# Nanobody variants against a MaoC-like domain-containing protein

The target was a MaoC-like domain-containing protein from Gammaproteobacteria.

Target sequence: MSEQLCGQSDWFTISQEQINQFADVTKDHQYLHVDPERASKTPLGGTIAHGFLYLSLLPHLMLEALLEKIGQVTILNYGVNRLRFITPVRADSSIRLNWAVLSDQKKGEGRLLTIEVIIETQKGGKPAMMAEWLLYIVDE

Starting nanobody (VHH), numbered sequentially along the chain: QLQLVESGGGLVQAGGSMRLSCAASGSIFMAYMGWHRQAPGKQRELVAAIFFDDTDYDDSVKGRFTISRDNTKNTVYLQMNSLKVEDTAVYYCARREGIFSDRTYWGQGTQVTVSS

Predicted starting complex, target first:
């Protein structure tokens, strides 16, 4: 295949319940995430998801599609070169992941993928997140 | 090597319309794309840019020009309506190297001439 490896996920809705669970696990109960009444009185108009929550959703949104294209290999989360949270994601709204493999280079006994990722919201406009995500493929 | 090829320019009377196309040799799926123009004796200036659904326009063309793209054809368009003599310029397609990069790939340009 001579074309760039890329994909787009289905729309995924982030519920207030998921946000509350993430707050419990990460110990981040800032009122903007978990208190709808208080958050509704801010310019945001309601609660918002943690940025790290939808960053943490990247494997769910991408890996099945990626593995279908490159084969069923073991992948390790290697890191992130750059990451920006741009627009907030309101509770009970939907996001969609767009991804493209920027490079695929030999590293040690395996391969290192550099993947450009962009999360958009269903309302459109500026994205919620942009990142360069690094995945290590264990070849054996 | 990435190539950007503009087309659709030419001569048009003031008040008329014209659509420019920019065909890329590689995917534009996640690219920051734009149109710039350079009038005789002037510096190259941004006309319009597009990144997913997010568009930005120079004030002088807002409401008259529309940037759009077709990812399946790796093509970006500039629809120019209500053209003015002042819009006469060479129009260049531009692509950012990556989503965090400041470096830009340029096309060869296409001449747009608006006569009164």
């Amino acid at each position: 295949m001579s074309e760039q490896l890329c994909g787009q996920s289905d729309w995924f809705t982030i519920s207030q319940e998921q946000i509350n669970q993430f707050a419990d696990v990460t110990k981040d109960h800032q009122y903007l995430h978990v208190d709808p009444e208080r958050a509704s009185k801010t310019p945001l108009g309601g609660t918002i998801a943690h940025g790290f929550l939808y960053l943490s959703l990247l494997p769910h949104l991408m890996l099945e599609a990626l593995l279908e294209k490159i084969g069923q290999v073991t992948i390790l989360n290697y890191g992130v070169n750059r990451l920006r949270f741009i627009t907030p994601v309101r509770a009970d709204s939907s996001i969609r992941l767009n991804w493209a493999v920027l490079s695929d280079q030999k590293k040690g006994e395996g391969r290192l993928l550099t993947i450009e990722v962009i999360i958009e919201t269903q309302k459109g406009g500026k994205p919620a997140m942009m990142a360069e995500w690094l995945l290590y493929i264990v070849d054996e | 090597q990435l190539q950007l090829v503009e087309s659709g320019g030419g001569l048009v009377q003031a008040g008329g319309s014209m659509r420019l196309s920019c065909a890329a040799s590689g995917s534009i799926f996640m690219a920051y794309m734009g149109w710039h123009r350079q009038a005789p004796g002037k510096q190259r200036e941004l006309v319009a840019a597009i990144f997913f659904d997010d568009t930005d326009y120079d004030d002088s063309v807002k409401g008259r020009f529309t940037i759009s793209r077709d990812n399946t054809k790796n093509t970006v368009y500039l629809q120019m309506n209500s053209l003015k003599v002042e819009d006469t310029a060479v129009y260049y397609c531009a692509r950012r190297e990556g989503i965090f990069s400041d470096r830009t790939y340029w096309g060869q340009g296409t001449q747009v001439t608006v006569s009164s």

All structures and effects described here were predicted by a model, and none was tested in the laboratory.

## I99V

Replacing Ile99 in the binder's CDR3 with valine gave a predicted loss relative to the starting design, which remained the parent sequence. Valine keeps the branched, hydrophobic character of isoleucine but is one carbon smaller. Neither nanobody could be placed reliably on the target, so contacts could not explain the result.

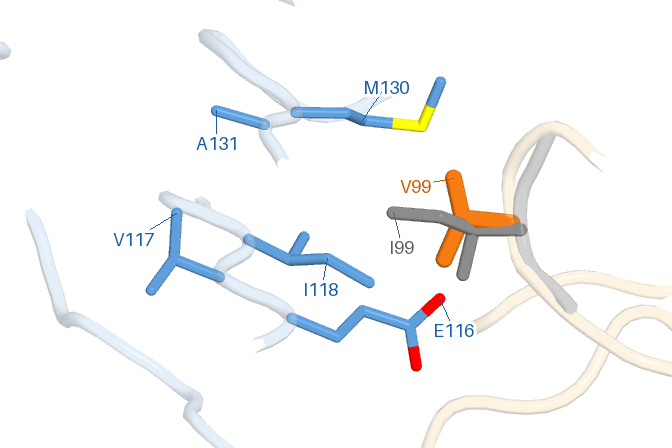
The I99V change near target Glu116, Ile118 and Met130, with the old side chain in gray, the new one in orange and target residues in blue. These views use one predicted model apiece and draw its polar contacts as dashes; a bond that most other predictions lack is treated as absent in the text.

## F100Q

The F100Q mutant, also in CDR3, was predicted to bind worse than the parent sequence and was dropped. It exchanged an aromatic ring for a flexible polar amide. The ring may have been useful, although the binding geometry was uncertain both before and after the change.

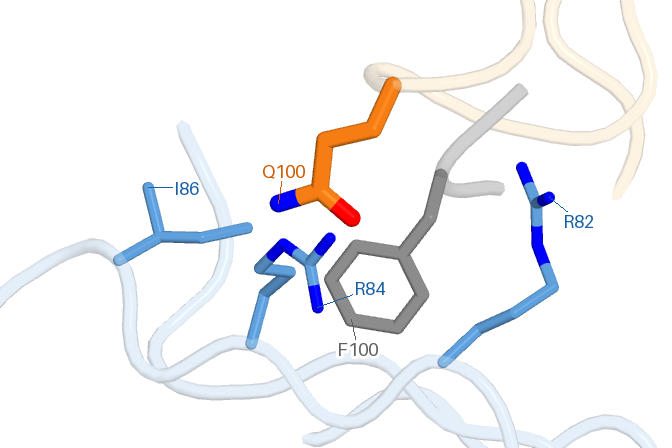
F100Q, with the old binder overlaid on the new pose, beside target Arg82, Arg84 and Ile86.

## G98K

Lysine in place of CDR3 Gly98 was expected to hurt binding and was not kept. The change added a long, positively charged side chain and reduced the backbone's freedom. Without a dependable model of either complex, the loss could not be assigned to charge, bulk or loop shape.

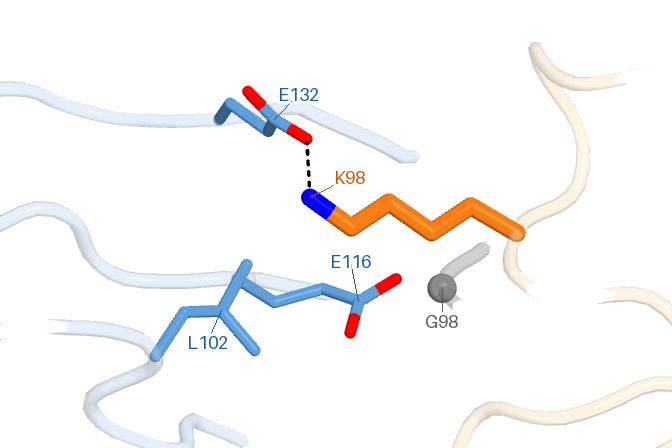
G98K, shown with target Leu102, Glu116 and Glu132.

## F100D

The modelled interaction got weaker when binder Phe100 became aspartate. Placement on the target again remained unresolved. Both a neutral polar residue and an acidic one had now fared worse than phenylalanine, suggesting a preference for a large nonpolar group, and Phe100 stayed.

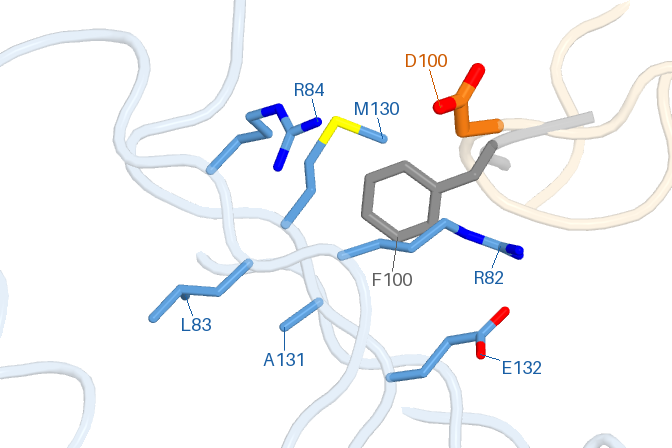
F100D, shown with target Arg82, Arg84, Met130 and Glu132.

## M30I

Changing Met30 in the binder's CDR1 to isoleucine made the nanobody less likely to bind, by the model, and the parent sequence was retained. The two residues are hydrophobic and similar in size, so side-chain shape may have mattered. No trustworthy contacts were available to check this.

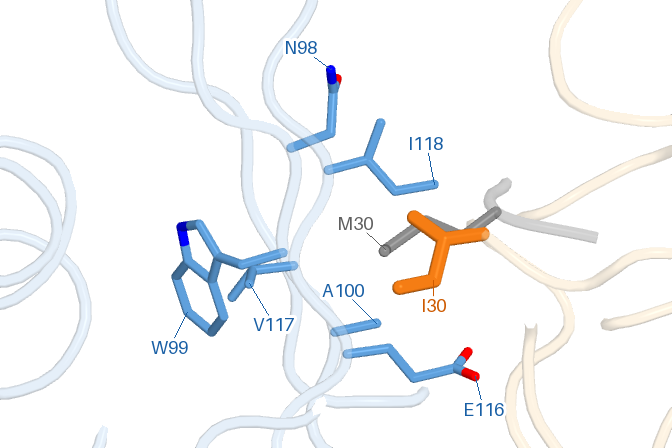
M30I in the starting design, beside target Asn98, Ala100, Glu116 and Ile118.

## M30K

Lysine at the same position was also a predicted loss and was discarded. It is long and unbranched like methionine, but ends in a charge that is costly to bury. That explanation remained tentative, because the model settled on no clear arrangement for either complex.

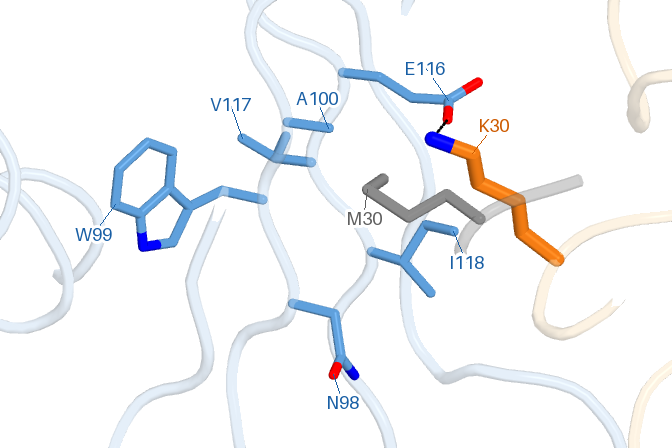
M30K, beside target Asn98, Ala100, Glu116 and Ile118.

## D53G

The D53G mutant, in CDR2, was predicted to bind far better and became the parent sequence. Whereas the starting design had no well-defined position on the target, this mutant could be placed, with Gly53 just grazing Gly125 in a target loop.

So light a contact seemed unlikely to account for the gain. More plausibly, removing the aspartate side chain let CDR2 approach the target loop, or glycine allowed a backbone turn that other residues adopt poorly.

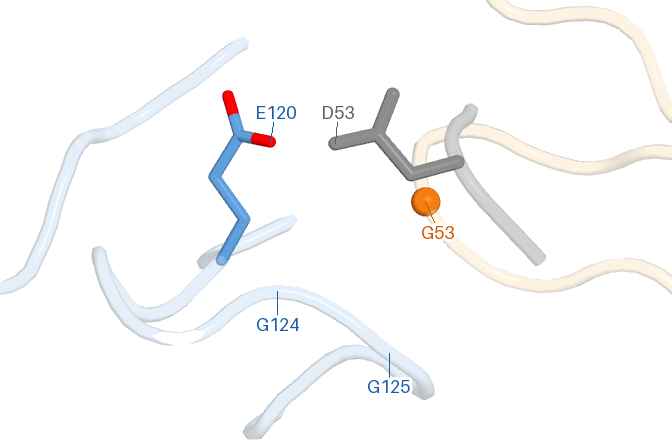
D53G, shown with target Glu120, Gly124 and Gly125.

## A31R

Arginine in place of CDR1 Ala31 produced a further predicted gain. Alanine had made no consistent contact, whereas Arg31 formed a salt bridge with Glu116 on a target strand. A side chain long enough to reach this carboxylate and bond with it probably helped anchor CDR1.

Elsewhere, binder Phe52 came to rest against target Glu120, and binder Ile99 against target Met130, which may also have contributed. The parent sequence now carried D53G+A31R.

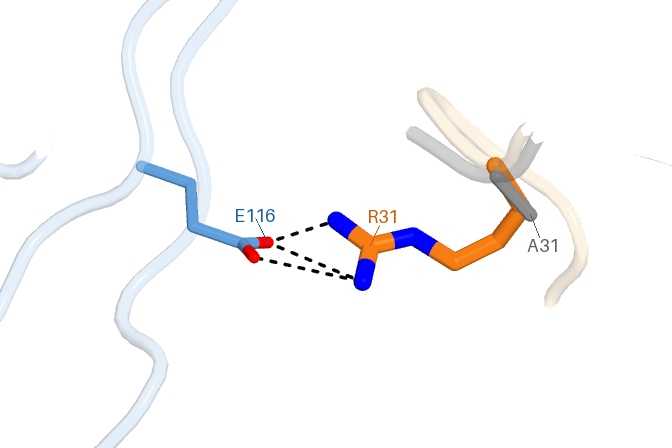
A31R, shown with target Glu116.

## F51P

With proline replacing CDR2 Phe51, the modelled interaction weakened, and the change was rejected. The phenyl ring had lain against a hydrophobic patch formed by target Ile118, Pro127 and Met130, while proline made no lasting contact. Binder Asp54 also lost its salt bridge to target Lys126, though it gained contact with target Gly125. The loss of nonpolar packing was a likely cause, perhaps compounded by proline's constraint on the backbone.

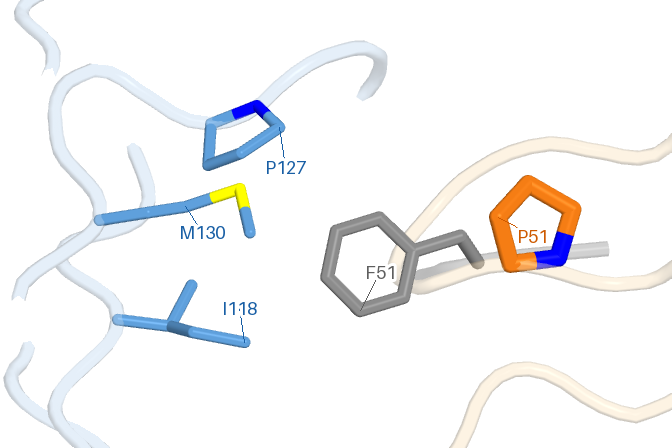
F51P, beside target Ile118, Pro127 and Met130.

## Y32K

The Y32K mutant, in CDR1, was more likely to bind, by the model. Neither tyrosine nor lysine touched the target consistently at this position, so direct contacts did not explain the gain. An indirect effect on loop conformation or overall charge was possible. The change was carried forward, making D53G+A31R+Y32K the parent sequence.

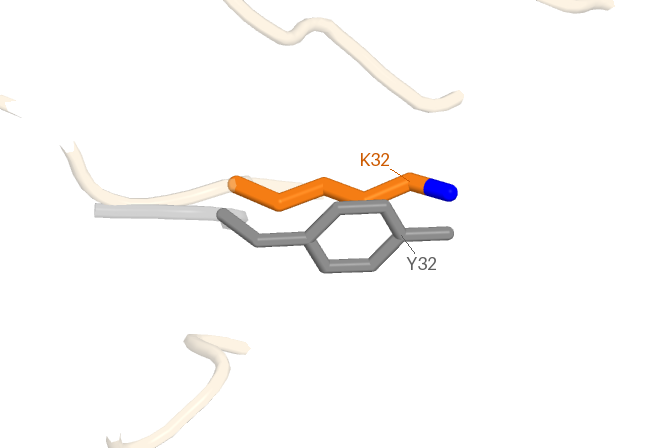
Y32K, with no target residue near enough to be drawn.

## G53L

Substituting leucine for binder Gly53 caused a large predicted loss, and glycine was kept. In the parent sequence, the backbone of Gly53 was by now hydrogen-bonded to the backbone of target Gly125. Leu53 lacked this bond and leaned on target Gly124 instead, while binder Asp54 gained packing against target Gly125.

Both aspartate and leucine had thus fared far worse than glycine. This suggested that side-chain bulk, whether charged or hydrophobic, interfered with close backbone pairing between the loops.

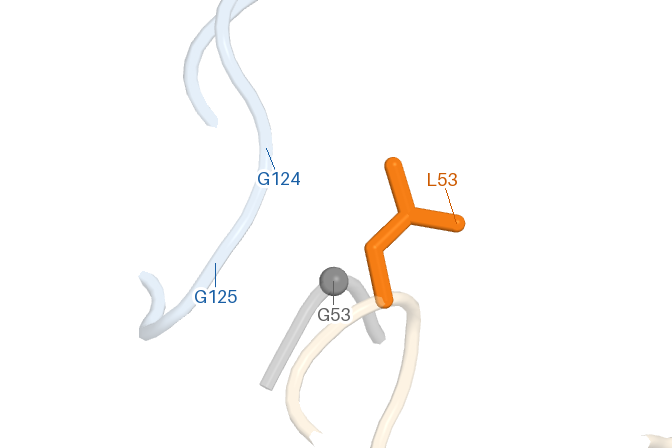
G53L, beside target Gly124 and Gly125.

## R31Y

The R31Y mutant was predicted to bind about as well as the parent sequence, which kept Arg31. In place of the salt bridge, Tyr31 hydrogen-bonded to target Glu116 and lay against it. A positive charge therefore appeared dispensable here. What arginine and tyrosine shared, and alanine lacked, was the reach and the hydrogen-bond donor needed to engage that glutamate.

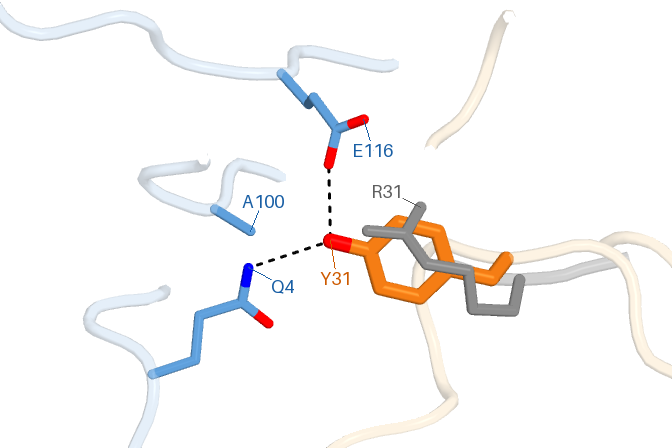
R31Y, shown with target Gln4, Ala100 and Glu116.

## M30I in the D53G+A31R+Y32K background

Made in the current parent sequence, M30I was again expected to hurt binding and was set aside. Binder Met30 had stretched across the target's strands, touching Asn98, Trp99 and Ala100 as well as Glu116, Val117 and Ile118. Of these, Ile30 retained only Asn98, Ala100 and Glu116.

Isoleucine branches close to the backbone and probably could not follow this surface as flexible methionine did. A new contact between binder Phe29 and target Gly7 evidently did not compensate.

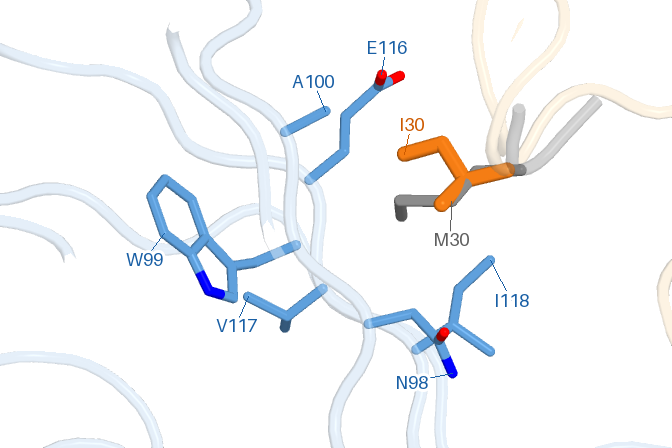
M30I in the D53G+A31R+Y32K background, with target Asn98 to Ala100 and Glu116 to Ile118.

## M30V

Valine at binder position 30 was likewise predicted to bind worse than methionine, which was retained. The shorter side chain reached only target Ala100 and Ile118. Binder Ile99 also lost its contacts with target Ile118 and Met130, while binder Ser27 gained a hydrogen bond and packing with target Gln4. These shifts suggested that shortening residue 30 altered how the nanobody sat, at the expense of CDR3.

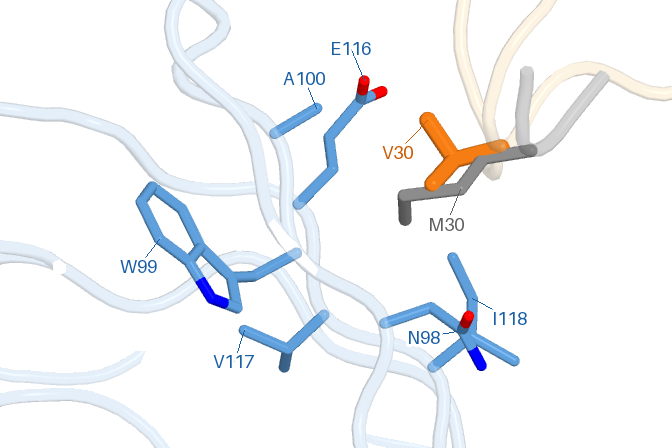
M30V, with target Asn98 to Ala100 and Glu116 to Ile118.

## F51Y

The F51Y change in CDR2 made the modelled interaction much weaker and was not adopted. Tyr51 still covered target Ile118, Pro127 and Met130, but the backbone hydrogen bond between binder Gly53 and target Gly125 disappeared. Binder Asp54 gained packing against Gly125, as it had with F51P and G53L. The added hydroxyl may have fitted poorly in this nonpolar patch and nudged CDR2 out of alignment.

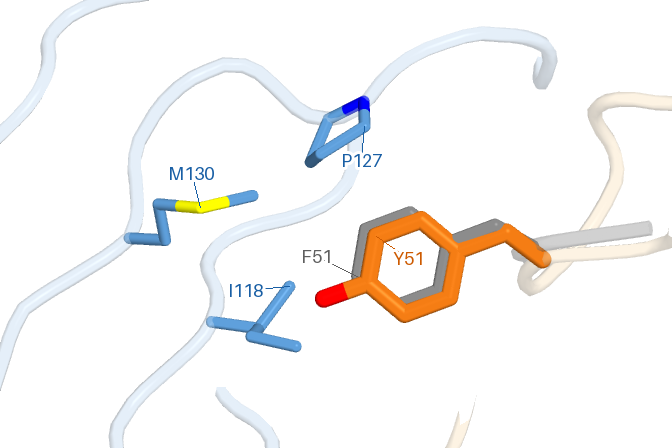
F51Y, beside target Ile118, Pro127 and Met130.

## D53G+A31R+Y32K

The best design overall combined D53G+A31R+Y32K. It was predicted to bind far better than the starting design, and its interface was modelled with moderate confidence.

Final sequence: QLQLVESGGGLVQAGGSMRLSCAASGSIFMRKMGWHRQAPGKQRELVAAIFFGDTDYDDSVKGRFTISRDNTKNTVYLQMNSLKVEDTAVYYCARREGIFSDRTYWGQGTQVTVSS

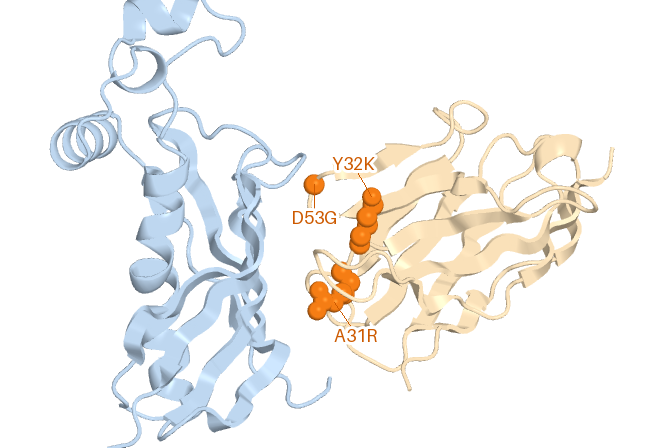
The whole final complex, with the target in pale blue, the binder in pale orange and side chains that differ from the start as orange spheres.

## What the predictions favored

In CDR1, the predictions favored a long, flexible, nonpolar side chain at position 30, where methionine spanned the target strands around Ala100 and Ile118. Position 31 was best served by a long hydrogen-bond donor, arginine or tyrosine, directed at target Glu116. Lysine was preferred to tyrosine at position 32, for reasons the contacts did not reveal. Binder Phe29 lay against target Cys6 and Asn98 but was never varied.

In CDR2, the model favored phenylalanine at position 51, on the target's Ile118, Pro127 and Met130 patch, and glycine at position 53, paired with the backbone of target Gly125. Binder Asp54 also bonded to that backbone and formed a salt bridge with target Lys126, while binder Phe52 met target Asn98, Ile118 and Glu120. Alternatives at positions 52 and 54 were not examined.

In CDR3, sizeable hydrophobic side chains were preferred. Binder Ile99 contacted target Glu116, Ile118 and Met130 and made a backbone hydrogen bond to Glu116. Binder Phe100 rested against target Arg82, Arg84 and Met130 to Glu132.

The predictions argued against branched or charged residues at binder position 30, proline at 51, lysine at 98, a smaller side chain at 99 and polar replacements at 100. They weighed most heavily against tyrosine at 51 and aspartate or leucine at 53, probably because these disturbed the close fit of CDR2 to the target loop.